The target is a GIY-YIG domain-containing protein from Archaeoglobales, possibly a single domain of it.

Target sequence: MVKGRSYILVLKLDRESIVEVGALGKIVFKPGYYLYVGSAKVGVSRICRHFRREKKLKWHIDYLSVVAEPLHAYLFHREECDVAAMLAERFECIPRFGCSDCLCRSHLFYSAKLPTFHAPILRPEDCR

Starting minibinder: NREERAETFYQLLDLNIFDPEQVEDEAAAERLRQQNEAYAQQTLAFFRSLPPADQRFIIQDMERNGHSRPMLAAVRAIHAQ

Modelled complex:
């Protein structure tokens, strides 16, 4: 089985929220959709973790997912930073979010409208 | 090796991640559709260049991973020739 390398997690935020994101401090998130880029190299189970509500807060994305609903993820065979760079061409970013290991400005992006991508979808029901 | 060739195939599939139906500017959307078609043809040309055993491996892997039905149908047709 050829494994994917990266994913985009889509989250919905219904109302403006102030969230303390670890060392990044307090961030004001406006309502809409958020696009989080992560690594799929360790497998789908890491992505499925995002769909569960009971989890320890480990990554920047965990803090956002307390208030934002994860909808589904798109899967890619491109590297995580390549996908983040492509998103940066079209979407506003939340600076320094989730990018400790790369030169990207961010791995979290914002869209006022629900985005779709040309990629396979992983949904919560696929995680059983 | 075979796994590397399969990875190359999948990376060609991912050359453009954007959906033309999400682009409000019709001229930009049309350019994106044309680019997606060009990438699809590049992907199929690469697949066509592979030995039958590699083609079979990719088809079987796509079936297990639930990849897009249109691309799966296209590579199946090439392999059957």
């Amino acid at each position: 089985m050829v494994k994917g390398r990266s994913y985009i997690l889509v989250l919905k935020l219904d109302r403006e929220s102030i969230v303390e994101v670890g060392a990044l401090g307090k961030i004001v998130f406006k309502p809409g959709y958020y696009l989080y880029v992560g690594s799929a190299k360790v497998g789908v189970s890491r992505i499925c973790r995002h769909f569960r509500r009971e989890k320890k807060l480990k990554w920047h994305i965990d803090y956002l997912s307390v208030v934002a609903e994860p909808l589904h993820a798109y899967l890619f065979h491109r590297e995580e930073c390549d996908v983040a760079a492509m998103l940066a061409e079209r979407f506003e970013c939340i600076p320094r979010f989730g990018c400790s290991d790369c030169l990207c400005r961010s791995h979290l992006f914002y869209s006022a409208k629900l985005p779709t991508f040309h990629a396979p979808i992983l949904r919560p029901e696929d995680c059983r | 090796n075979r796994e590397e060739r399969a990875e190359t195939f999948y990376q060609l599939l991912d050359l453009n991640i954007f959906d033309p139906e999400q682009v409000e500017d019709e001229a930009a959307a049309e350019r994106l559709r044309q680019q997606n078609e060009a990438y699809a043809q590049q992907t199929l040309a690469f697949f066509r260049s592979l030995p039958p055993a590699d083609q079979r491996f990719i088809i079987q892997d796509m079936e297990r991973n639930g990849h897009s039905r249109p691309m799966l149908a296209a590579v199946r047709a090439i392999h059957a020739q």

All structures and binding effects described here were computed, and none was measured.

The first step was L15Y, and the predicted call was no real difference. The change put a larger, aromatic side chain in the binder's first helix. Neither version could be placed on the target with confidence, so there were no reliable contacts to compare. The starting sequence remained the working design.

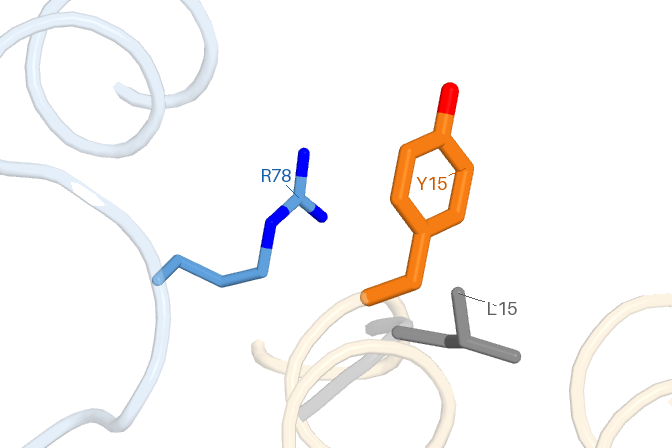
L15Y is shown near target Arg78, with the old side chain gray, the new one orange and target residues blue. Dashes in these pictures mark polar contacts in a single prediction; the discussion ignores those that don't recur across predictions.

For the variant with F18M, E24N and F57Y, the predicted strength of binding shrank. Two loop positions lost an aromatic ring and a negative charge, respectively, while the third helix gained a hydroxyl. With the binding mode still uncertain, the decline could not be traced to any contact or single change. All three were dropped.

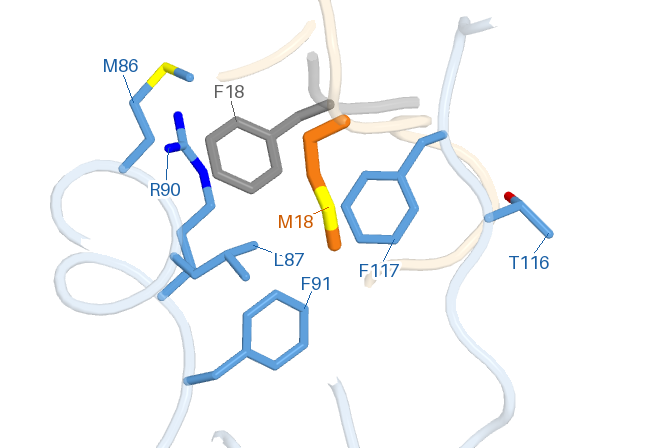
F18M is shown with target Met86, Leu87, Arg90, Phe91 and Phe117.

I17A on the binder sent predicted binding up relative to the working design. A credible pose emerged, in which Ala17, in the loop after the first helix, rested against target Phe76 and made a backbone-to-backbone hydrogen bond with target His118. Such a bond requires the chains to approach closely, which a methyl group may have allowed more easily than branched isoleucine. I17A was kept.

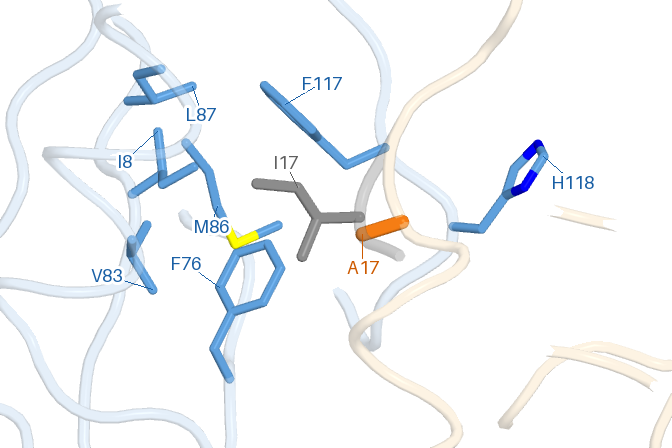
I17A is shown with target residues including Phe76, Phe117 and His118.

Next came Q22D, Q35D and N65H together, and the predicted call was much better. In the binder's loop, Asp22 lost glutamine's hydrogen bond to the side chain of target Thr116, but retained the bond to its backbone and the packing on target Pro115. In the second helix, Gln35 had only grazed target Arg90, whereas Asp35 formed a salt bridge with it, despite the like charge of target Glu89 nearby. In the third helix, Asn65 had brushed target Met1 and Pro120, whereas His65 lay against target Met1 and Val2 and hydrogen-bonded to the Val2 backbone.

Elsewhere, binder Gln11, Asp14 and Phe18 gained contacts with target Arg78, His77 and Phe91, respectively. The charge pairing and closer fit could both have helped, but no change was tested alone. All three entered the working design.

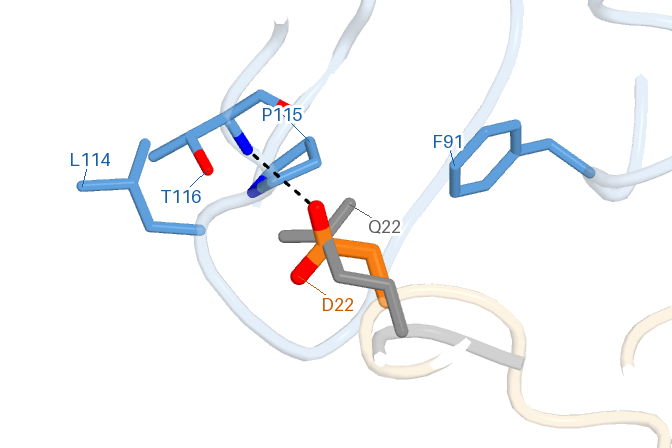
Q22D is shown with target Phe91, Leu114, Pro115 and Thr116.

For the F18L variant, the predicted strength of binding persisted at about the same level. Binder Phe18 had covered target Met86, Leu87, Arg90, Phe91 and Phe117, a mostly hydrophobic patch. The smaller leucine no longer reached Met86 or Leu87, and binder Asp14 stopped packing on target His77. New contacts from binder Ala17 to target Phe117 and from binder Asp19 to target His118 may have compensated. Phenylalanine stayed.

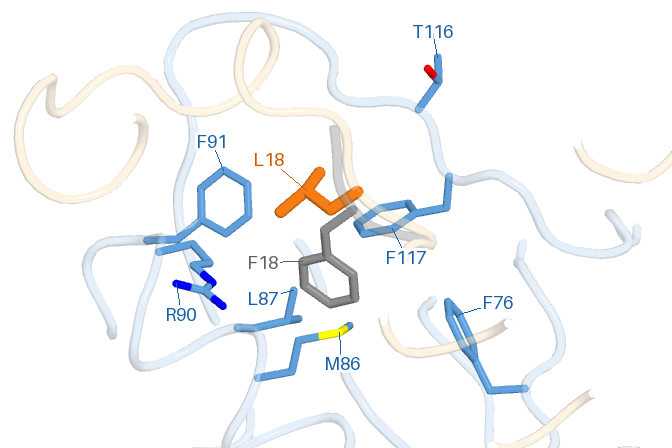
F18L is shown with target Met86, Leu87, Arg90, Phe91 and Phe117.

A17D on the binder brought predicted binding far below that of the working design. Alanine had sat against target Phe76 while its backbone paired with target His118, but aspartate left no dependable pose. A carboxylate is costly to shield from water, and this close approach to an aromatic ring probably offered it neither room nor a partner. Ala17 was retained.

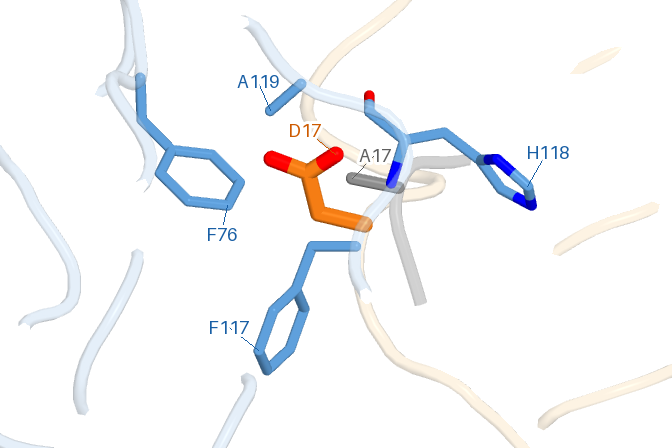
A17D, laid onto the earlier design's pose, is shown with target Phe76, Phe117 and His118.

For D22E, V23W and E24L together, the predicted call was much worse. These binder loop positions had touched target Pro115 and Thr116, Arg90 and, faintly, Ala112, respectively. Afterward the binder could not be positioned reliably. A longer acid, a bulky ring or the loss of a charge could each have disturbed the loop, and none was adopted.

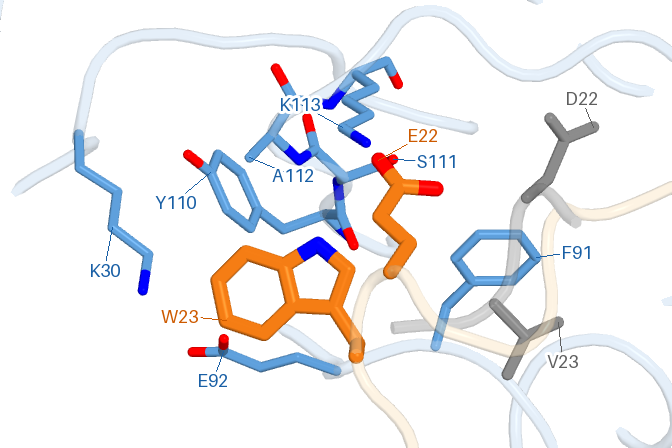
D22E and V23W, laid onto the earlier design's pose, are shown with target residues including Phe91, Ala112 and Lys113.

For the F46Y variant, the predicted strength of binding grew. Neither phenylalanine nor tyrosine at this position in the binder's second helix touched the target consistently, and the only contact to change was the loss of packing between binder His65 and target Met1. The contacts therefore did not explain the gain, though an effect on the binder's own fold was possible. F46Y joined the working design.

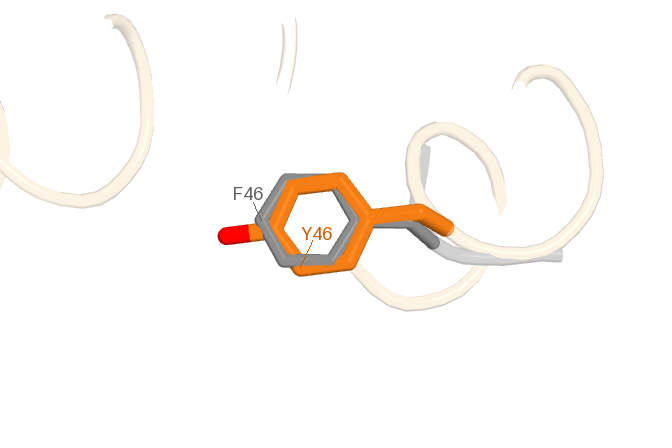
F46Y is shown with no target residue close enough to be drawn.

F18Y on the binder pushed predicted binding sharply down from the working design. Binder Phe18 had nestled among target Met86, Leu87, Phe91 and Phe117, and adding a single hydroxyl left the pose uncertain. Since leucine had been tolerated, the likely problem was placing a polar group, with its extra length, among nonpolar side chains. The change was discarded.

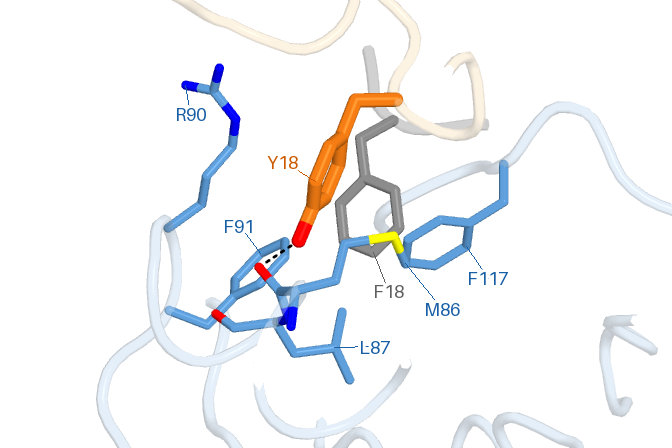
F18Y is shown with target Met86, Leu87, Arg90, Phe91 and Phe117.

For L32Y, the predicted call was much worse. Like leucine, tyrosine in the binder's second helix leaned on target Arg90, and it added a hydrogen bond to the backbone of target Glu89. However, binder Phe18 lost contact with target Phe91, binder Glu24 lost its hydrogen bond to the target Ala112 backbone, and binder Asp35 was no longer close to Glu89. The larger ring may have shifted the binder, costing more than its new bond returned. Leu32 stayed.

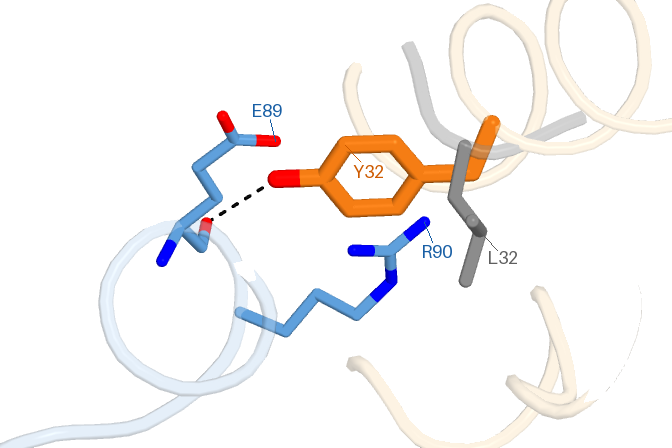
L32Y is shown with target Glu89 and Arg90.

For the variant combining L15I, L32F and G66P, the predicted strength of binding shrank greatly. Binder Leu15 had fitted against target Arg78 and Met86, Leu32 against target Arg90, and loop residue Gly66 had skimmed target Pro120. No trustworthy pose remained. Branching near the helix backbone, a larger side chain and a stiffened loop were all possible causes, and the set was rejected.

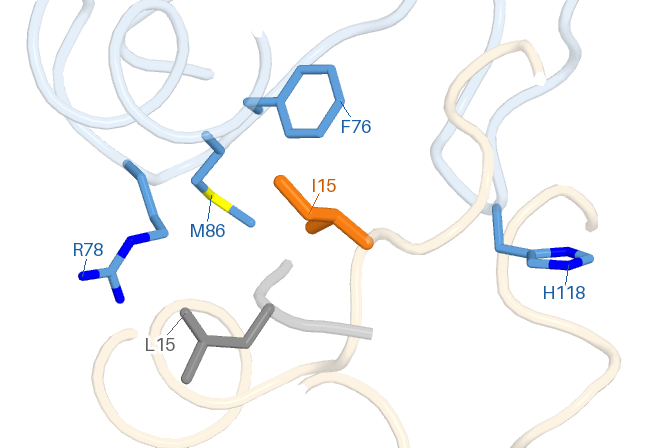
L15I, laid onto the earlier design's pose, is shown with target Phe76, Arg78, Met86 and His118.

D14E on the binder moved predicted binding down from the working design. Aspartate in the first helix had packed along target Phe76, His77 and Arg78, hydrogen-bonding to the backbone of the latter two. Glutamate kept all this and added a bond to the His77 side chain, while binder Tyr10 and Arg64 reached target Val2 and Met1. Yet binder Glu7 lost its hold on target His77, and binder Leu15 left target Met86. The longer acid seemed to displace its neighbors, so Asp14 was retained.

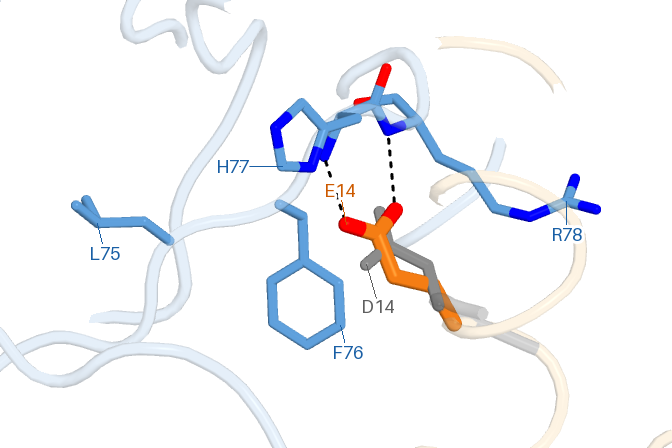
D14E is shown with target Leu75, Phe76, His77 and Arg78.

For Q11D, G66N and S68L together, the predicted call was worse. Gln11, in the binder's first helix, had packed on and hydrogen-bonded with both target His77 and Arg78, whereas the shorter aspartate held only Arg78. The two loop positions lost their faint contacts with target Pro120 and His118. Binder Phe18 gained target Phe76, but binder Glu7 released target His77 and binder Glu24 lost its bond to target Ala112. A weaker grip around His77 was a plausible cause, although no change was isolated. None was kept.

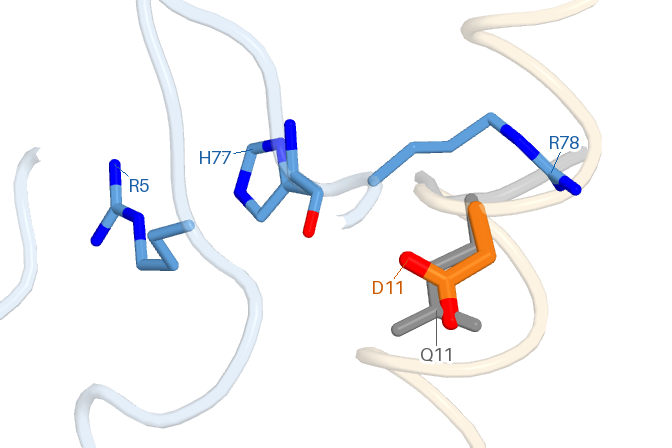
Q11D is shown with target Arg5, His77 and Arg78.

For the variant carrying Y10R, D19H and D22E, the predicted strength of binding shrank steeply. Binder Tyr10 had rested on target His77, Asp19 had brushed target Thr116, and Asp22 had engaged target Pro115 and the Thr116 backbone. The variant had no reliable pose. D22E had now featured in two heavy losses, but never alone, and glutamine of similar length had made those contacts earlier, so blame remained open. The working design was unchanged.

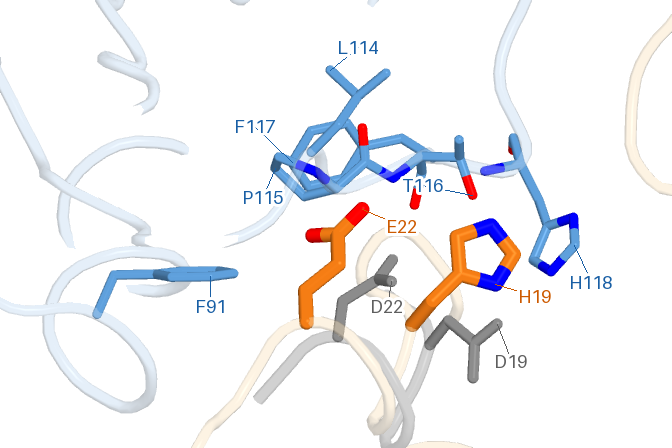
D22E and D19H, laid onto the earlier design's pose, are shown with target residues including Pro115, Thr116 and His118.

E7P, F18G and Y39H on the binder left predicted binding far below the working design. Binder Glu7 had formed a salt bridge with target Arg5 and a hydrogen bond with target His77, Phe18 had filled the hydrophobic patch, and Tyr39 had just reached target Arg90. The pose became uncertain. Proline removed a charge and could have distorted the first helix, while glycine offered the patch no side chain, so either might have sufficed. The changes were dropped.

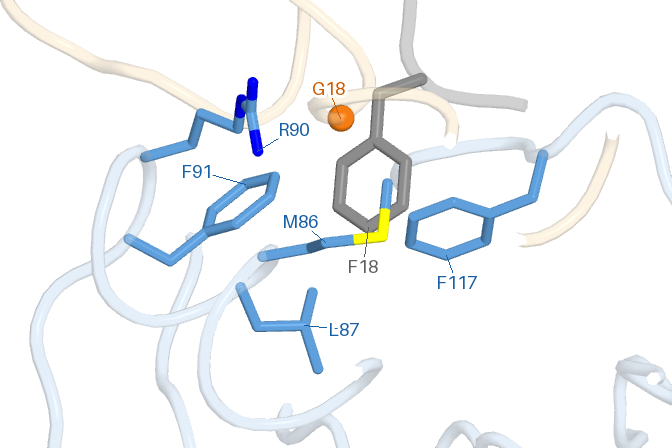
F18G, laid onto the earlier design's pose, is shown with target Met86, Leu87, Arg90, Phe91 and Phe117.

For Q11G, F18Y and L32S together, the predicted call was much worse, and the binder could not be placed confidently. Glycine removed the side chain that had lain along target His77 and Arg78, and serine offered less surface than leucine to target Arg90. F18Y alone had already caused a large predicted loss, so little could be learned about its companions. None was carried forward.

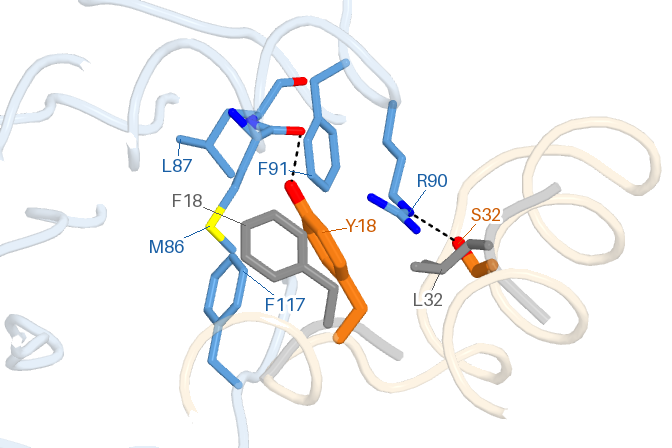
F18Y and L32S are shown with target Met86, Leu87, Arg90, Phe91 and Phe117.

For the E21V variant, the predicted strength of binding shrank. The backbone of binder Glu21 had hydrogen-bonded to target Lys113, which valine scarcely touched. Binder Glu24 also lost its bond to target Ala112, and binder Asp14 its packing on target His77. Because the bond at position 21 came from the backbone, branched valine may have acted by altering the loop's shape. Glu21 stayed.

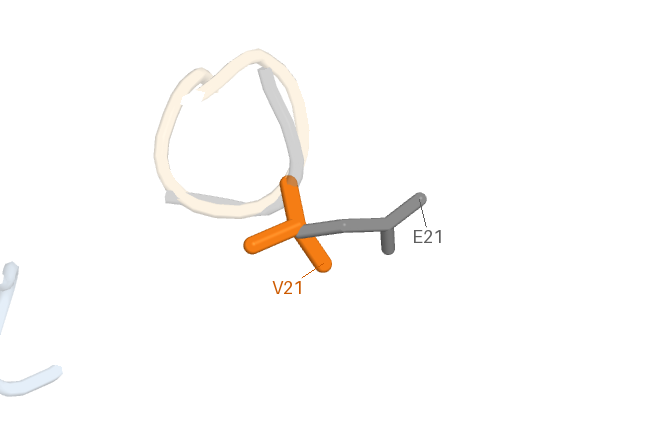
E21V is shown with no target residue close enough to be drawn.

E7A, F18T and E21Y on the binder drove predicted binding far down from the working design, leaving no convincing pose. Alanine could not pair with target Arg5 as glutamate had, and small, polar threonine was probably a poor match for the hydrophobic patch. Tyrosine replaced the residue whose backbone had bonded to target Lys113. Their separate effects were unknown, and all were rejected.

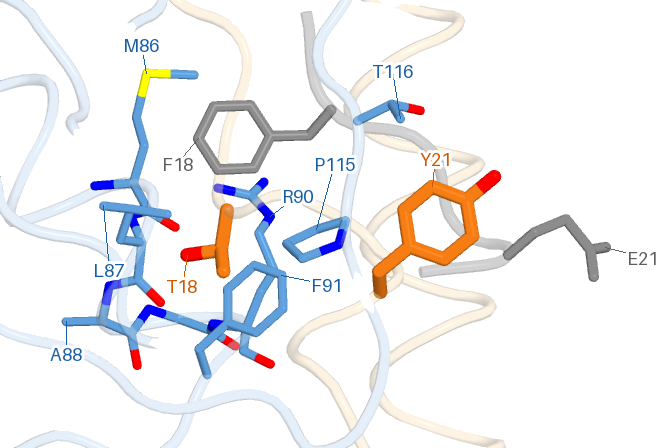
F18T and E21Y, laid onto the earlier design's pose, are shown with target residues including Met86, Leu87, Phe91 and Pro115.

For L15F, the predicted call was much worse. Phenylalanine in the first helix met target Arg78 and Met86 just as leucine had, and only the bond from binder Glu24 to target Ala112 disappeared. The contacts did not account well for so large a drop, though the ring may have fitted less comfortably. Tyrosine here had made little difference earlier, but in a design with no settled pose to disturb. Leu15 was retained.

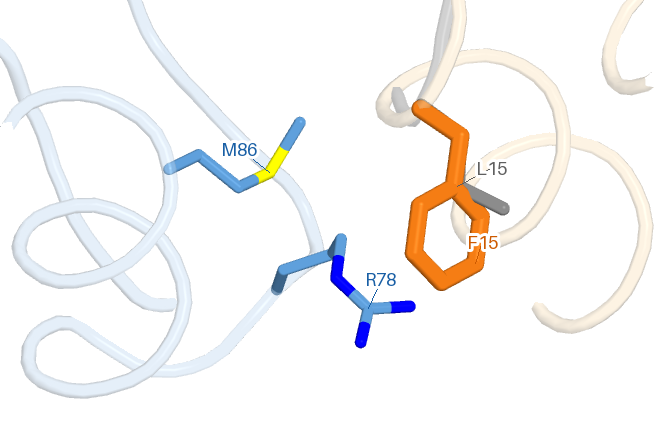
L15F is shown with target Arg78 and Met86.

The best design overall carried I17A, Q22D, Q35D, F46Y and N65H. It had a confidently modelled interface and was predicted to bind far better than the start.

Final sequence: NREERAETFYQLLDLNAFDPEDVEDEAAAERLRQDNEAYAQQTLAYFRSLPPADQRFIIQDMERHGHSRPMLAAVRAIHAQ

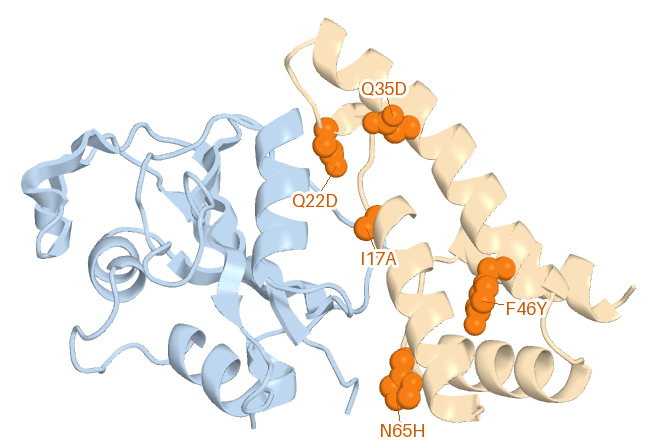
The whole final complex is shown with the target pale blue, the binder pale orange and the side chains that differ from the start as orange spheres.

The predictions favored a binder with a small, nonpolar residue at position 17, where alanine met target Phe76 and paired its backbone with target His118. Beside it, they favored phenylalanine or leucine at position 18 for the hydrophobic patch around target Phe91 and Phe117. Along the first helix, binder Glu7 paired with target Arg5, while binder Tyr10, Gln11, the short acid Asp14 and Leu15 together covered target Phe76, His77, Arg78 and Met86.

In the modelled loop, binder Glu21, Asp22 and Glu24 hydrogen-bonded to target Lys113, Thr116 and Ala112. Target Arg90 was met by aliphatic Val23 and Leu32 and acidic Asp35 on the binder, while binder His65 and His67 rested on target Val2 and Pro120. Asp22, Asp35 and His65 were favored only as a set, and Tyr46 helped without steady target contact.

The predictions argued against aspartate at binder position 17, tyrosine at 18 or 32, phenylalanine at 15, a longer acid at 14 and valine at 21. Preserving the fit of neighboring residues appeared to matter more than adding bulk or an extra hydrogen bond.